User: The target is a tetratricopeptide repeat protein from Phycisphaerae: MSNASDRLTKLQAMLERQPGDTFTLYAIGLEYKKAGDHERAIEHLDKVIQFDPGYCYAYYQKGQILETVGDIDAAKTVYQAGIASARAKGDAHALSELQGALQMIE

The starting nanobody, numbered sequentially along its chain, is: QVQLQESGGGLVQPGGSLRLSCAASGRISSAAALGWFRQAPGKGREFVASIRWSDGSTDYTDSVKGRFTISRDNAKNTMYLQMNNLKPEDTATYYCARWLASTPRPSEGKPYHWGQGTQVTVSS

The two are predicted to dock like this:
Amino acid sequence: MSNASDRLTKLQAMLERQPGDTFTLYAIGLEYKKAGDHERAIEHLDKVIQFDPGYCYAYYQKGQILETVGDIDAAKTVYQAGIASARAKGDAHALSELQGALQMIE
Amino acid sequence: QVQLQESGGGLVQPGGSLRLSCAASGRISSAAALGWFRQAPGKGREFVASIRWSDGSTDYTDSVKGRFTISRDNAKNTMYLQMNNLKPEDTATYYCARWLASTPRPSEGKPYHWGQGTQVTVSS
């Protein structure tokens, strides 16, 4: 509780200084995901994608959350968007991860 | 934790109107949808209306289209349900609910926050 709260507080302070920093937004999204706050996790991951559509792992993380809450059709859609992003960027590792995730729920 | 509080229920004659409010105790994120479910005695909770918090887009069950209007006030973290031309079959406990906006019309198992309910009774 207190360690996660401390990390989140520090990350939020960093974000205040640089509101569009995709690394910080992604890290905040992961903290909310770990805490089970799926709504705020997705909010931050969506901002990552808004600022950098090539941030392949943001799609992956969003899809994982959607699977967890049982929104399988939405998870498929976001994985497909991530696959397109990974292909456009030439990120073979992200492409493999996203394809594997999509395959497991098809 | 974020809580949802309904108000505005009551007793009304057929053809009458009521306005329900649902106030959230904290900020509602752009990833959320809020909406109304209702439960008549002896039945499960059924979807009535929803609003996506990011853009205000709405959805309604068929039986309330043209009679009910859902809206929101972002600054107050509050959504509303204006219910016009009320019918006896609208009699139910109305619940405010919150879920991920990826699902605009969820089953009753999808929401992760619920209010305590407000009674609407339509009777002559």

Model: All structures and binding outcomes here are computer predictions, not measurements.

User: Binder Ser30, in CDR1, hydrogen-bonds to target Glu43 through both backbone and side chain. Changing Ser30 to Thr would impair recognition of the target. True?

Model: Not true; predicted recognition improves, and this variant becomes the baseline, the design to build on and compare against. Threonine keeps both bonds, so the contacts do not explain the gain. Its branched side chain may steady the loop.

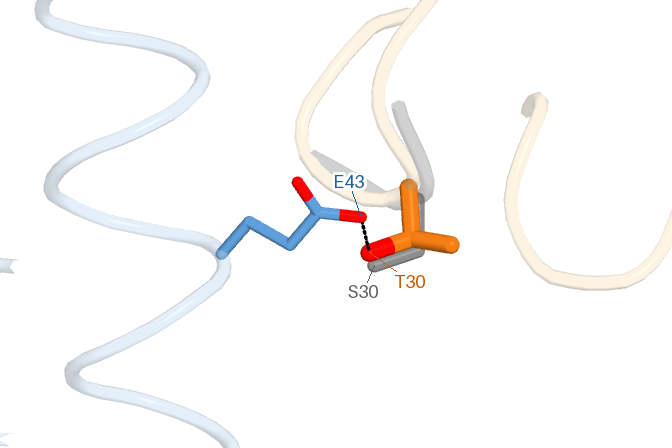
Ser30 to Thr beside target Glu43, with the old side chain gray, the new one orange and target residues blue. These views use one predicted model apiece and draw its polar contacts as dashes; the description keeps to bonds found in a majority of the models.

User: In CDR3, binder Leu100 rests against target His38, Glu39, Ile42 and Val69, while binder Lys110 hydrogen-bonds to the backbone of target Gly70. Is Leu100 to Phe with Lys110 to Arg likely to strengthen binding?

Model: No, it is predicted to weaken binding greatly, so the baseline stays. No reliable bound structure emerges. The phenyl ring may crowd the target's helices, but neither substitution can be blamed individually.

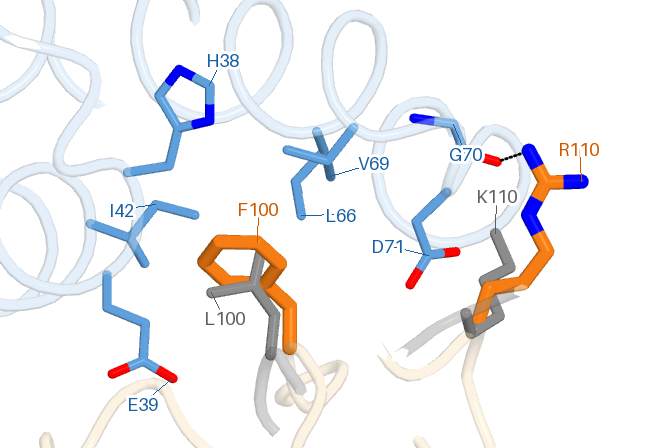
Leu100 to Phe and Lys110 to Arg, with target His38, Glu39, Ile42, Val69 and Gly70.

User: Binder Ser29, in CDR1, hydrogen-bonds to target Glu39 and lies against both it and Glu43. How does Ser29 to Thr compare with the baseline in affinity?

Model: It is predicted to outperform the baseline and is carried forward. Thr29 keeps those contacts and adds a backbone hydrogen bond to target Glu39. That tighter hold may outweigh the backbone bonds lost elsewhere, from binder Arg27 to target Arg40 and from binder Thr30 to target Glu43.

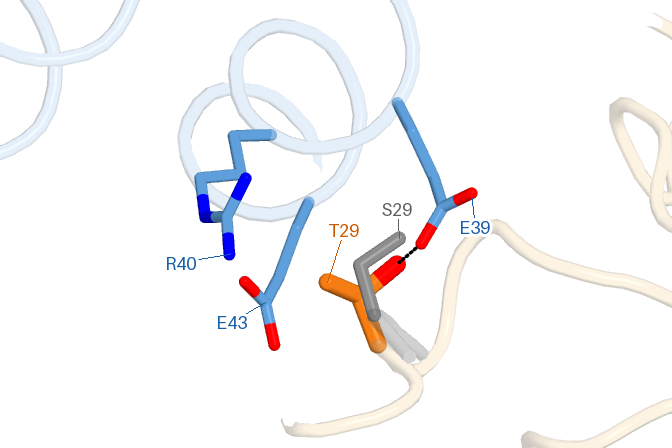
Ser29 to Thr, with target Glu39, Arg40 and Glu43.

User: Binder Thr30 now only grazes target Glu43, and binder Thr103, in CDR3, hydrogen-bonds to target Asp71. Should Thr30 to His with Thr103 to Arg be considered a downgrade?

Model: Yes, a large predicted downgrade, and neither is kept. The variant cannot be placed on the target with confidence. Both substitutions replace a compact side chain with a bulky one, so crowding at either site is plausible.

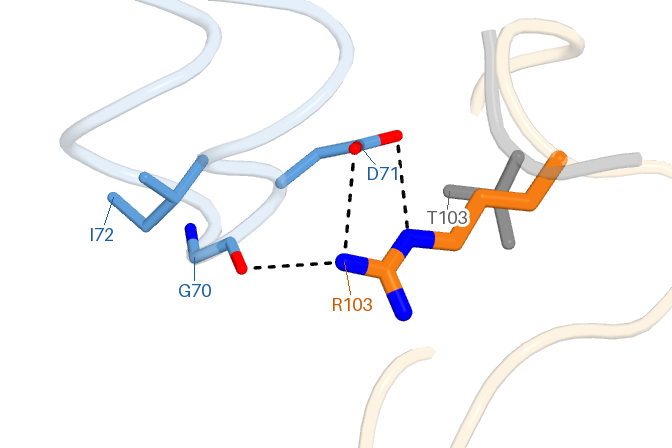
Thr103 to Arg, with target Gly70, Asp71 and Ile72.

User: Binder Arg98, in CDR3, forms a salt bridge with target Glu39. Does Arg98 to Lys make the binder less effective?

Model: Yes, less effective in the prediction, so arginine stays. Lysine retains the salt bridge and also presses against Glu39, which suggests that charge alone is not enough. Arginine's flat guanidinium group may meet the carboxylate with better hydrogen-bond geometry.

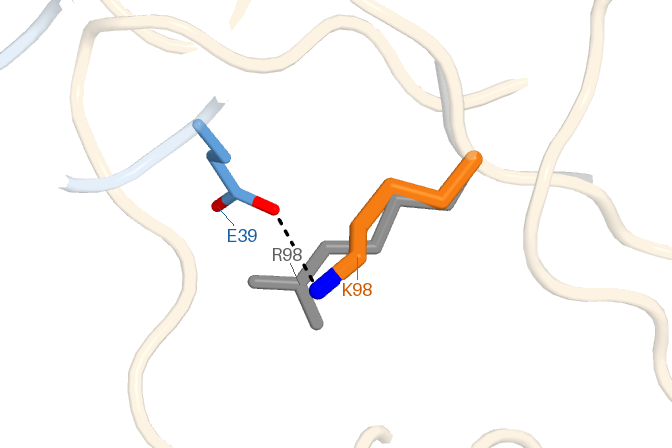
Arg98 to Lys, with target Glu39.

User: Binder Ser102, in CDR3, hydrogen-bonds to Asp71 in a target loop. Can I order Ser102 to Thr without worrying about losing binding?

Model: Yes, as far as predictions go: binding should hold steady. Threonine keeps the bond and adds contact with target Ala74, apparently too little to matter here. The baseline retains serine.

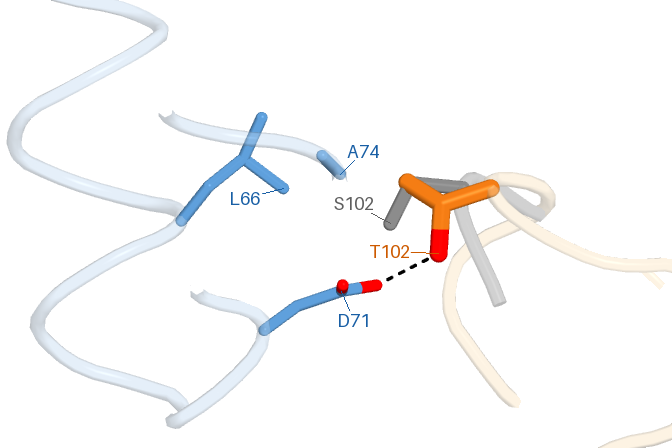
Ser102 to Thr, with target Leu66, Asp71 and Ala74.

User: Binder Glu108, also in CDR3, makes no lasting contact with the target. Glu108 to Ser would impair recognition. True?

Model: Not true; computed recognition stays about the same, and the baseline is unchanged. Serine has no consistent partner on the target either, which probably explains why removing the charge does so little.

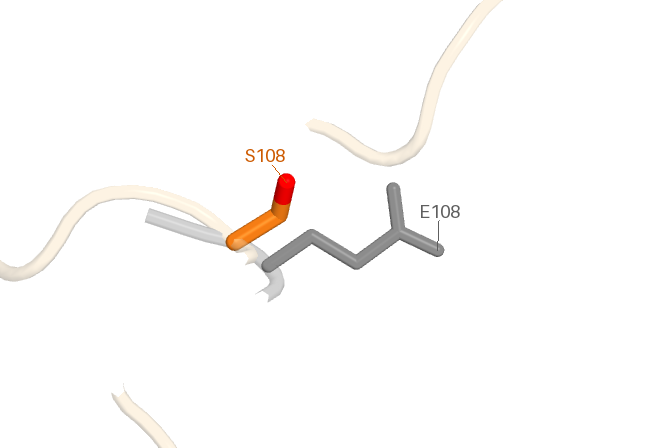
Glu108 to Ser, with no target residue near enough to draw.

User: Binder Ser102 still bonds to target Asp71, and binder Glu108 still lacks a steady partner. Is combining Ser102 to Thr with Glu108 to Ser likely to strengthen binding?

Model: Yes, predicted binding improves, and the pair enters the baseline. Thr102 bonds to target Asp71 and touches Ala74, while Ser108 remains unengaged. Binder Leu100 loses contact with target Val69, and binder Thr103 loses its bond to target Asp71. These contacts do not readily explain the gain; two individually neutral substitutions may together let CDR3 settle differently.

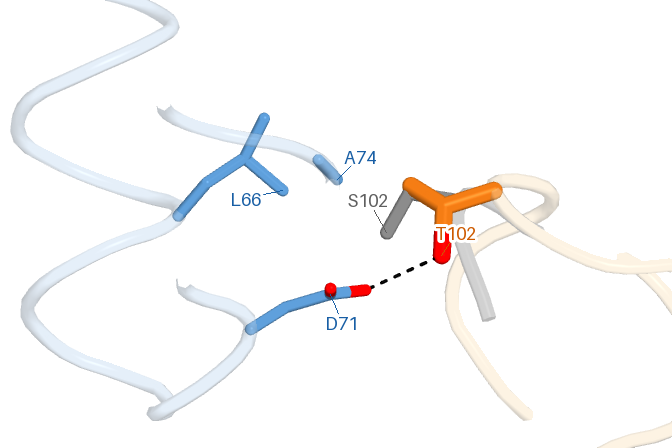
Ser102 to Thr within the paired variant, with target Leu66, Asp71 and Ala74.

User: Binder Leu100 now sits against target Glu39 and Ile42. How does the affinity of Leu100 to Val compare with the baseline?

Model: Its predicted affinity falls far short, so leucine stays. Valine only brushes target His38, Glu39 and Ile42, although binder Thr102 gains packing against target Asp71. Valine is probably too short to fill the space against this helix.

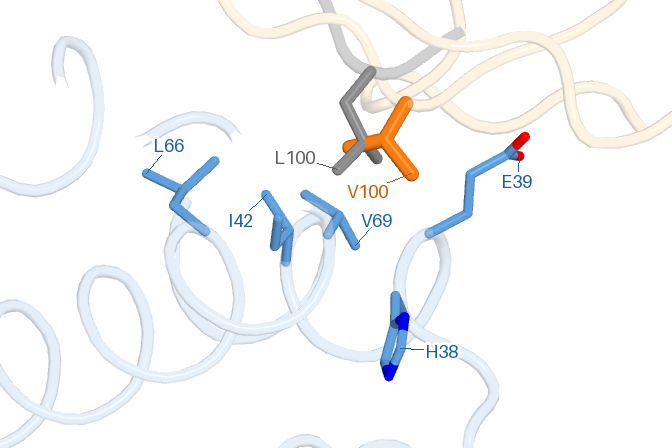
Leu100 to Val, with target His38, Glu39, Ile42, Leu66 and Val69.

User: Binder Tyr112, in CDR3, hydrogen-bonds to target Glu39. Does Tyr112 to Phe count as a downgrade?

Model: Yes, a large computed downgrade, and tyrosine is retained. Without the hydroxyl, the ring hardly meets Glu39. That target residue also loses its backbone bond with binder Thr29 and its packing with binder Ala32, while binder Thr30 regains a backbone bond to target Glu43. The hydroxyl may help position Glu39 for CDR1 as well.

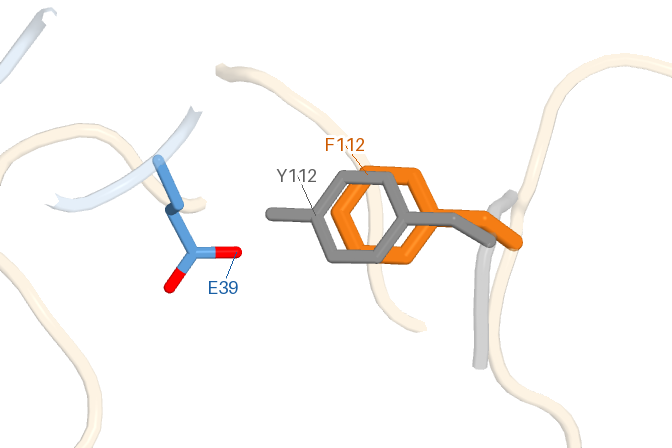
Tyr112 to Phe, with target Glu39.

User: Binder Thr30 makes only glancing contact with target Glu43. Does Thr30 to Leu render the binder less effective?

Model: Yes, it is predicted to be far less effective, so threonine stays. Leucine touches Glu43 just as lightly, leaving the loss unexplained by contacts. A small, hydroxyl-bearing residue here may support the shape of CDR1.

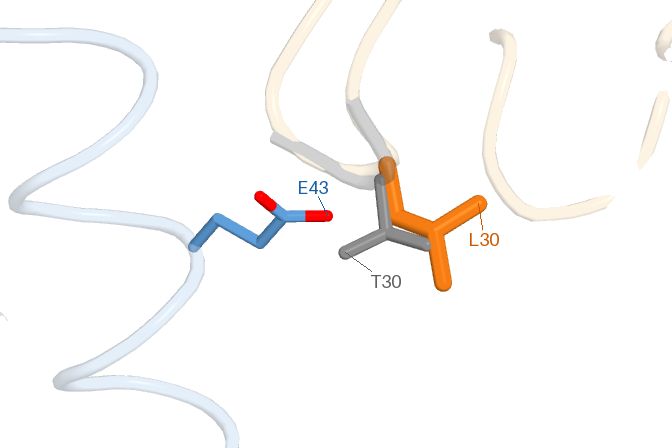
Thr30 to Leu, with target Glu43.

User: Given that binder Leu100 leans on target Glu39 and Ile42, can I order Leu100 to Ile without risking binding?

Model: No, binding is expected to drop, and the baseline stands. Isoleucine reaches the same residues, and binder Thr30 recovers its backbone bond to target Glu43. Branching next to the backbone may fit this site poorly, with isoleucine's extra carbon making it less costly than valine.

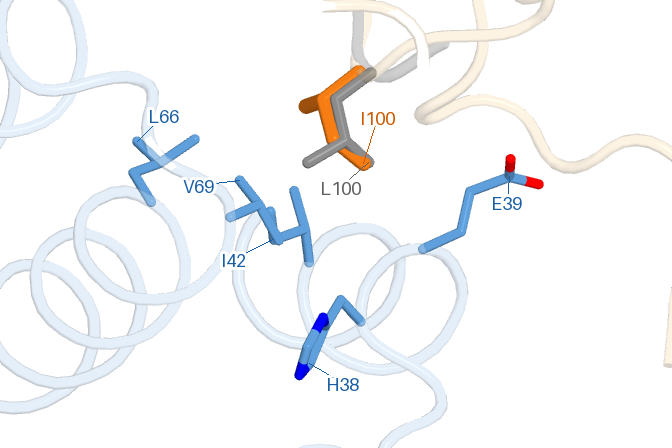
Leu100 to Ile, with target His38, Glu39, Ile42, Leu66 and Val69.

User: Binder Thr29 makes backbone and side-chain hydrogen bonds with target Glu39 and nestles against it and Glu43. Reverting Thr29 to Ser would impair recognition. True?

Model: True, modelled recognition is impaired, so threonine remains. Serine loses the backbone bond but keeps the other contacts. Binder Thr30 regains its backbone bond to target Glu43, and binder Leu100 again touches target Val69. As before, the backbone bond to Glu39 seems worth more than such neighboring contacts.

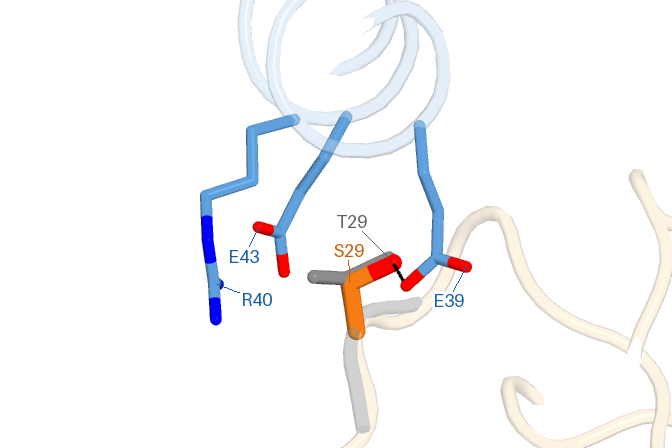
Thr29 to Ser, with target Glu39, Arg40 and Glu43.

User: Binder Arg98 still pairs its charge with target Glu39. Is Arg98 to Gly likely to strengthen binding?

Model: No, predicted binding is much weaker, and the substitution is dropped. There is no dependable bound arrangement to inspect. Glycine cannot form the salt bridge and may also loosen the base of CDR3.

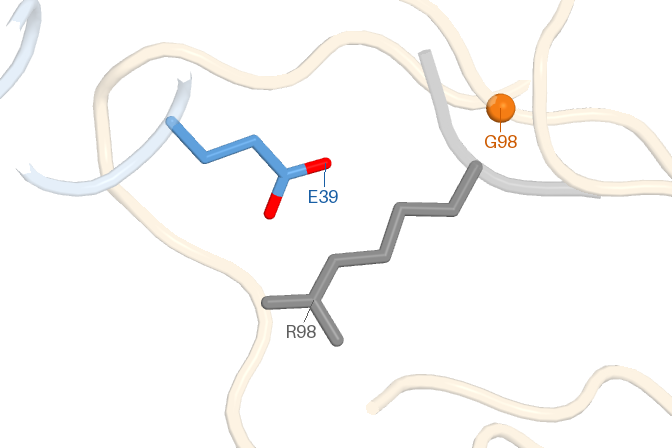
Arg98 to Gly, with target Glu39.

User: With binder Thr29 bonded to target Glu39 and tucked against it and Glu43, how does Thr29 to His compare with the baseline in affinity?

Model: It falls far short in the prediction, so the baseline holds. The complex is too uncertain to assign contacts. An imidazole ring is probably too large for a spot that accommodates serine or threonine, and it lacks their hydroxyl.

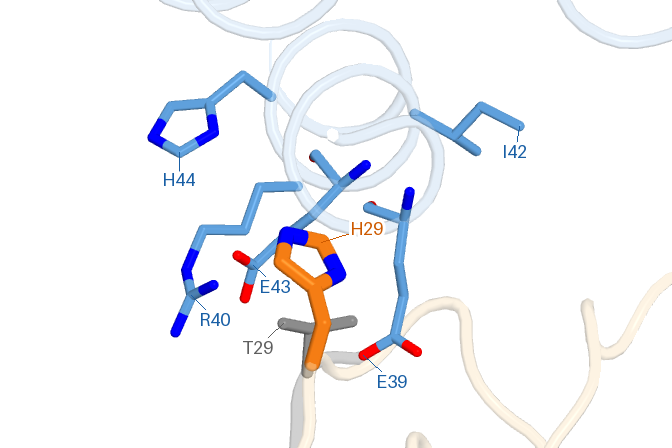
Thr29 to His, overlaid on the earlier design's pose, with target Glu39, Arg40, Ile42, Glu43 and His44.

User: Binder Arg27, in CDR1, forms a salt bridge with target Glu43 while lying near the like-charged target Arg40. Binder Thr102 bonds to target Asp71 and touches Ala74. Should Arg27 to Asn with Thr102 to Ile be considered a downgrade?

Model: Yes, a large predicted downgrade, and neither is adopted. Asn27 has no stable target contact, and Ile102 gives up the hydrogen bond while lying against target Leu66, Ala74 and Thr77. Binder Leu100 and Tyr112 gain packing, but binder Thr29 and Ala32 lose contacts with the helix bearing target Glu39. Extra packing seemingly cannot replace the polar anchors, though the two substitutions' effects cannot be separated.

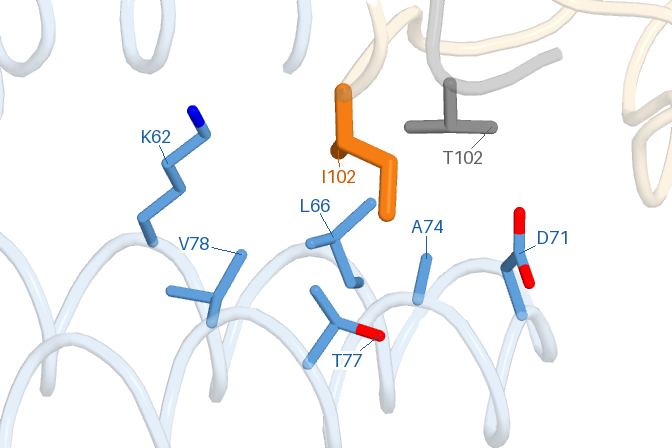
Thr102 to Ile, with target Leu66, Asp71, Ala74 and Thr77.

User: Which design is best overall, and what does this target want from a binder?

Model: The best carries Ser29 to Thr, Ser30 to Thr, Ser102 to Thr and Glu108 to Ser. It is predicted to bind far better than the starting nanobody, with a confidently modelled interface. Its sequence is: QVQLQESGGGLVQPGGSLRLSCAASGRITTAAALGWFRQAPGKGREFVASIRWSDGSTDYTDSVKGRFTISRDNAKNTMYLQMNNLKPEDTATYYCARWLATTPRPSSGKPYHWGQGTQVTVSS

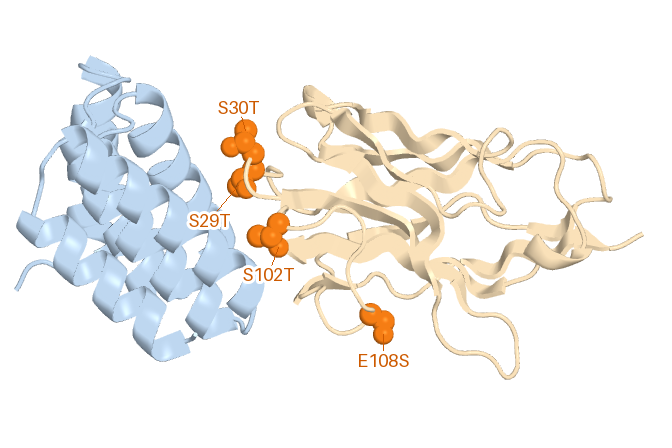
The whole final complex, with the target pale blue, the binder pale orange and side chains that differ from the start as orange spheres.

The predictions favor a binder that surrounds target Glu39 with well-placed polar groups: arginine at binder position 98 for the salt bridge, and tyrosine at 112 and threonine at 29 for hydrogen bonds. Binder Leu100 and Ala31 cover target Glu39 and Ile42, and binder Arg27 pairs with target Glu43. Threonine is also preferred at binder position 30, despite its slight contact.

At target Asp71, binder Thr102 supplies a hydrogen bond and binder Lys110 a salt bridge. Thr102 and Ser108 improve predicted binding only together.

The predictions disfavor bulky residues at binder positions 29 and 30, valine or isoleucine at 100, lysine or glycine at 98, and loss of the hydroxyl at 112. Around target Glu39, even conservative substitutions can be costly.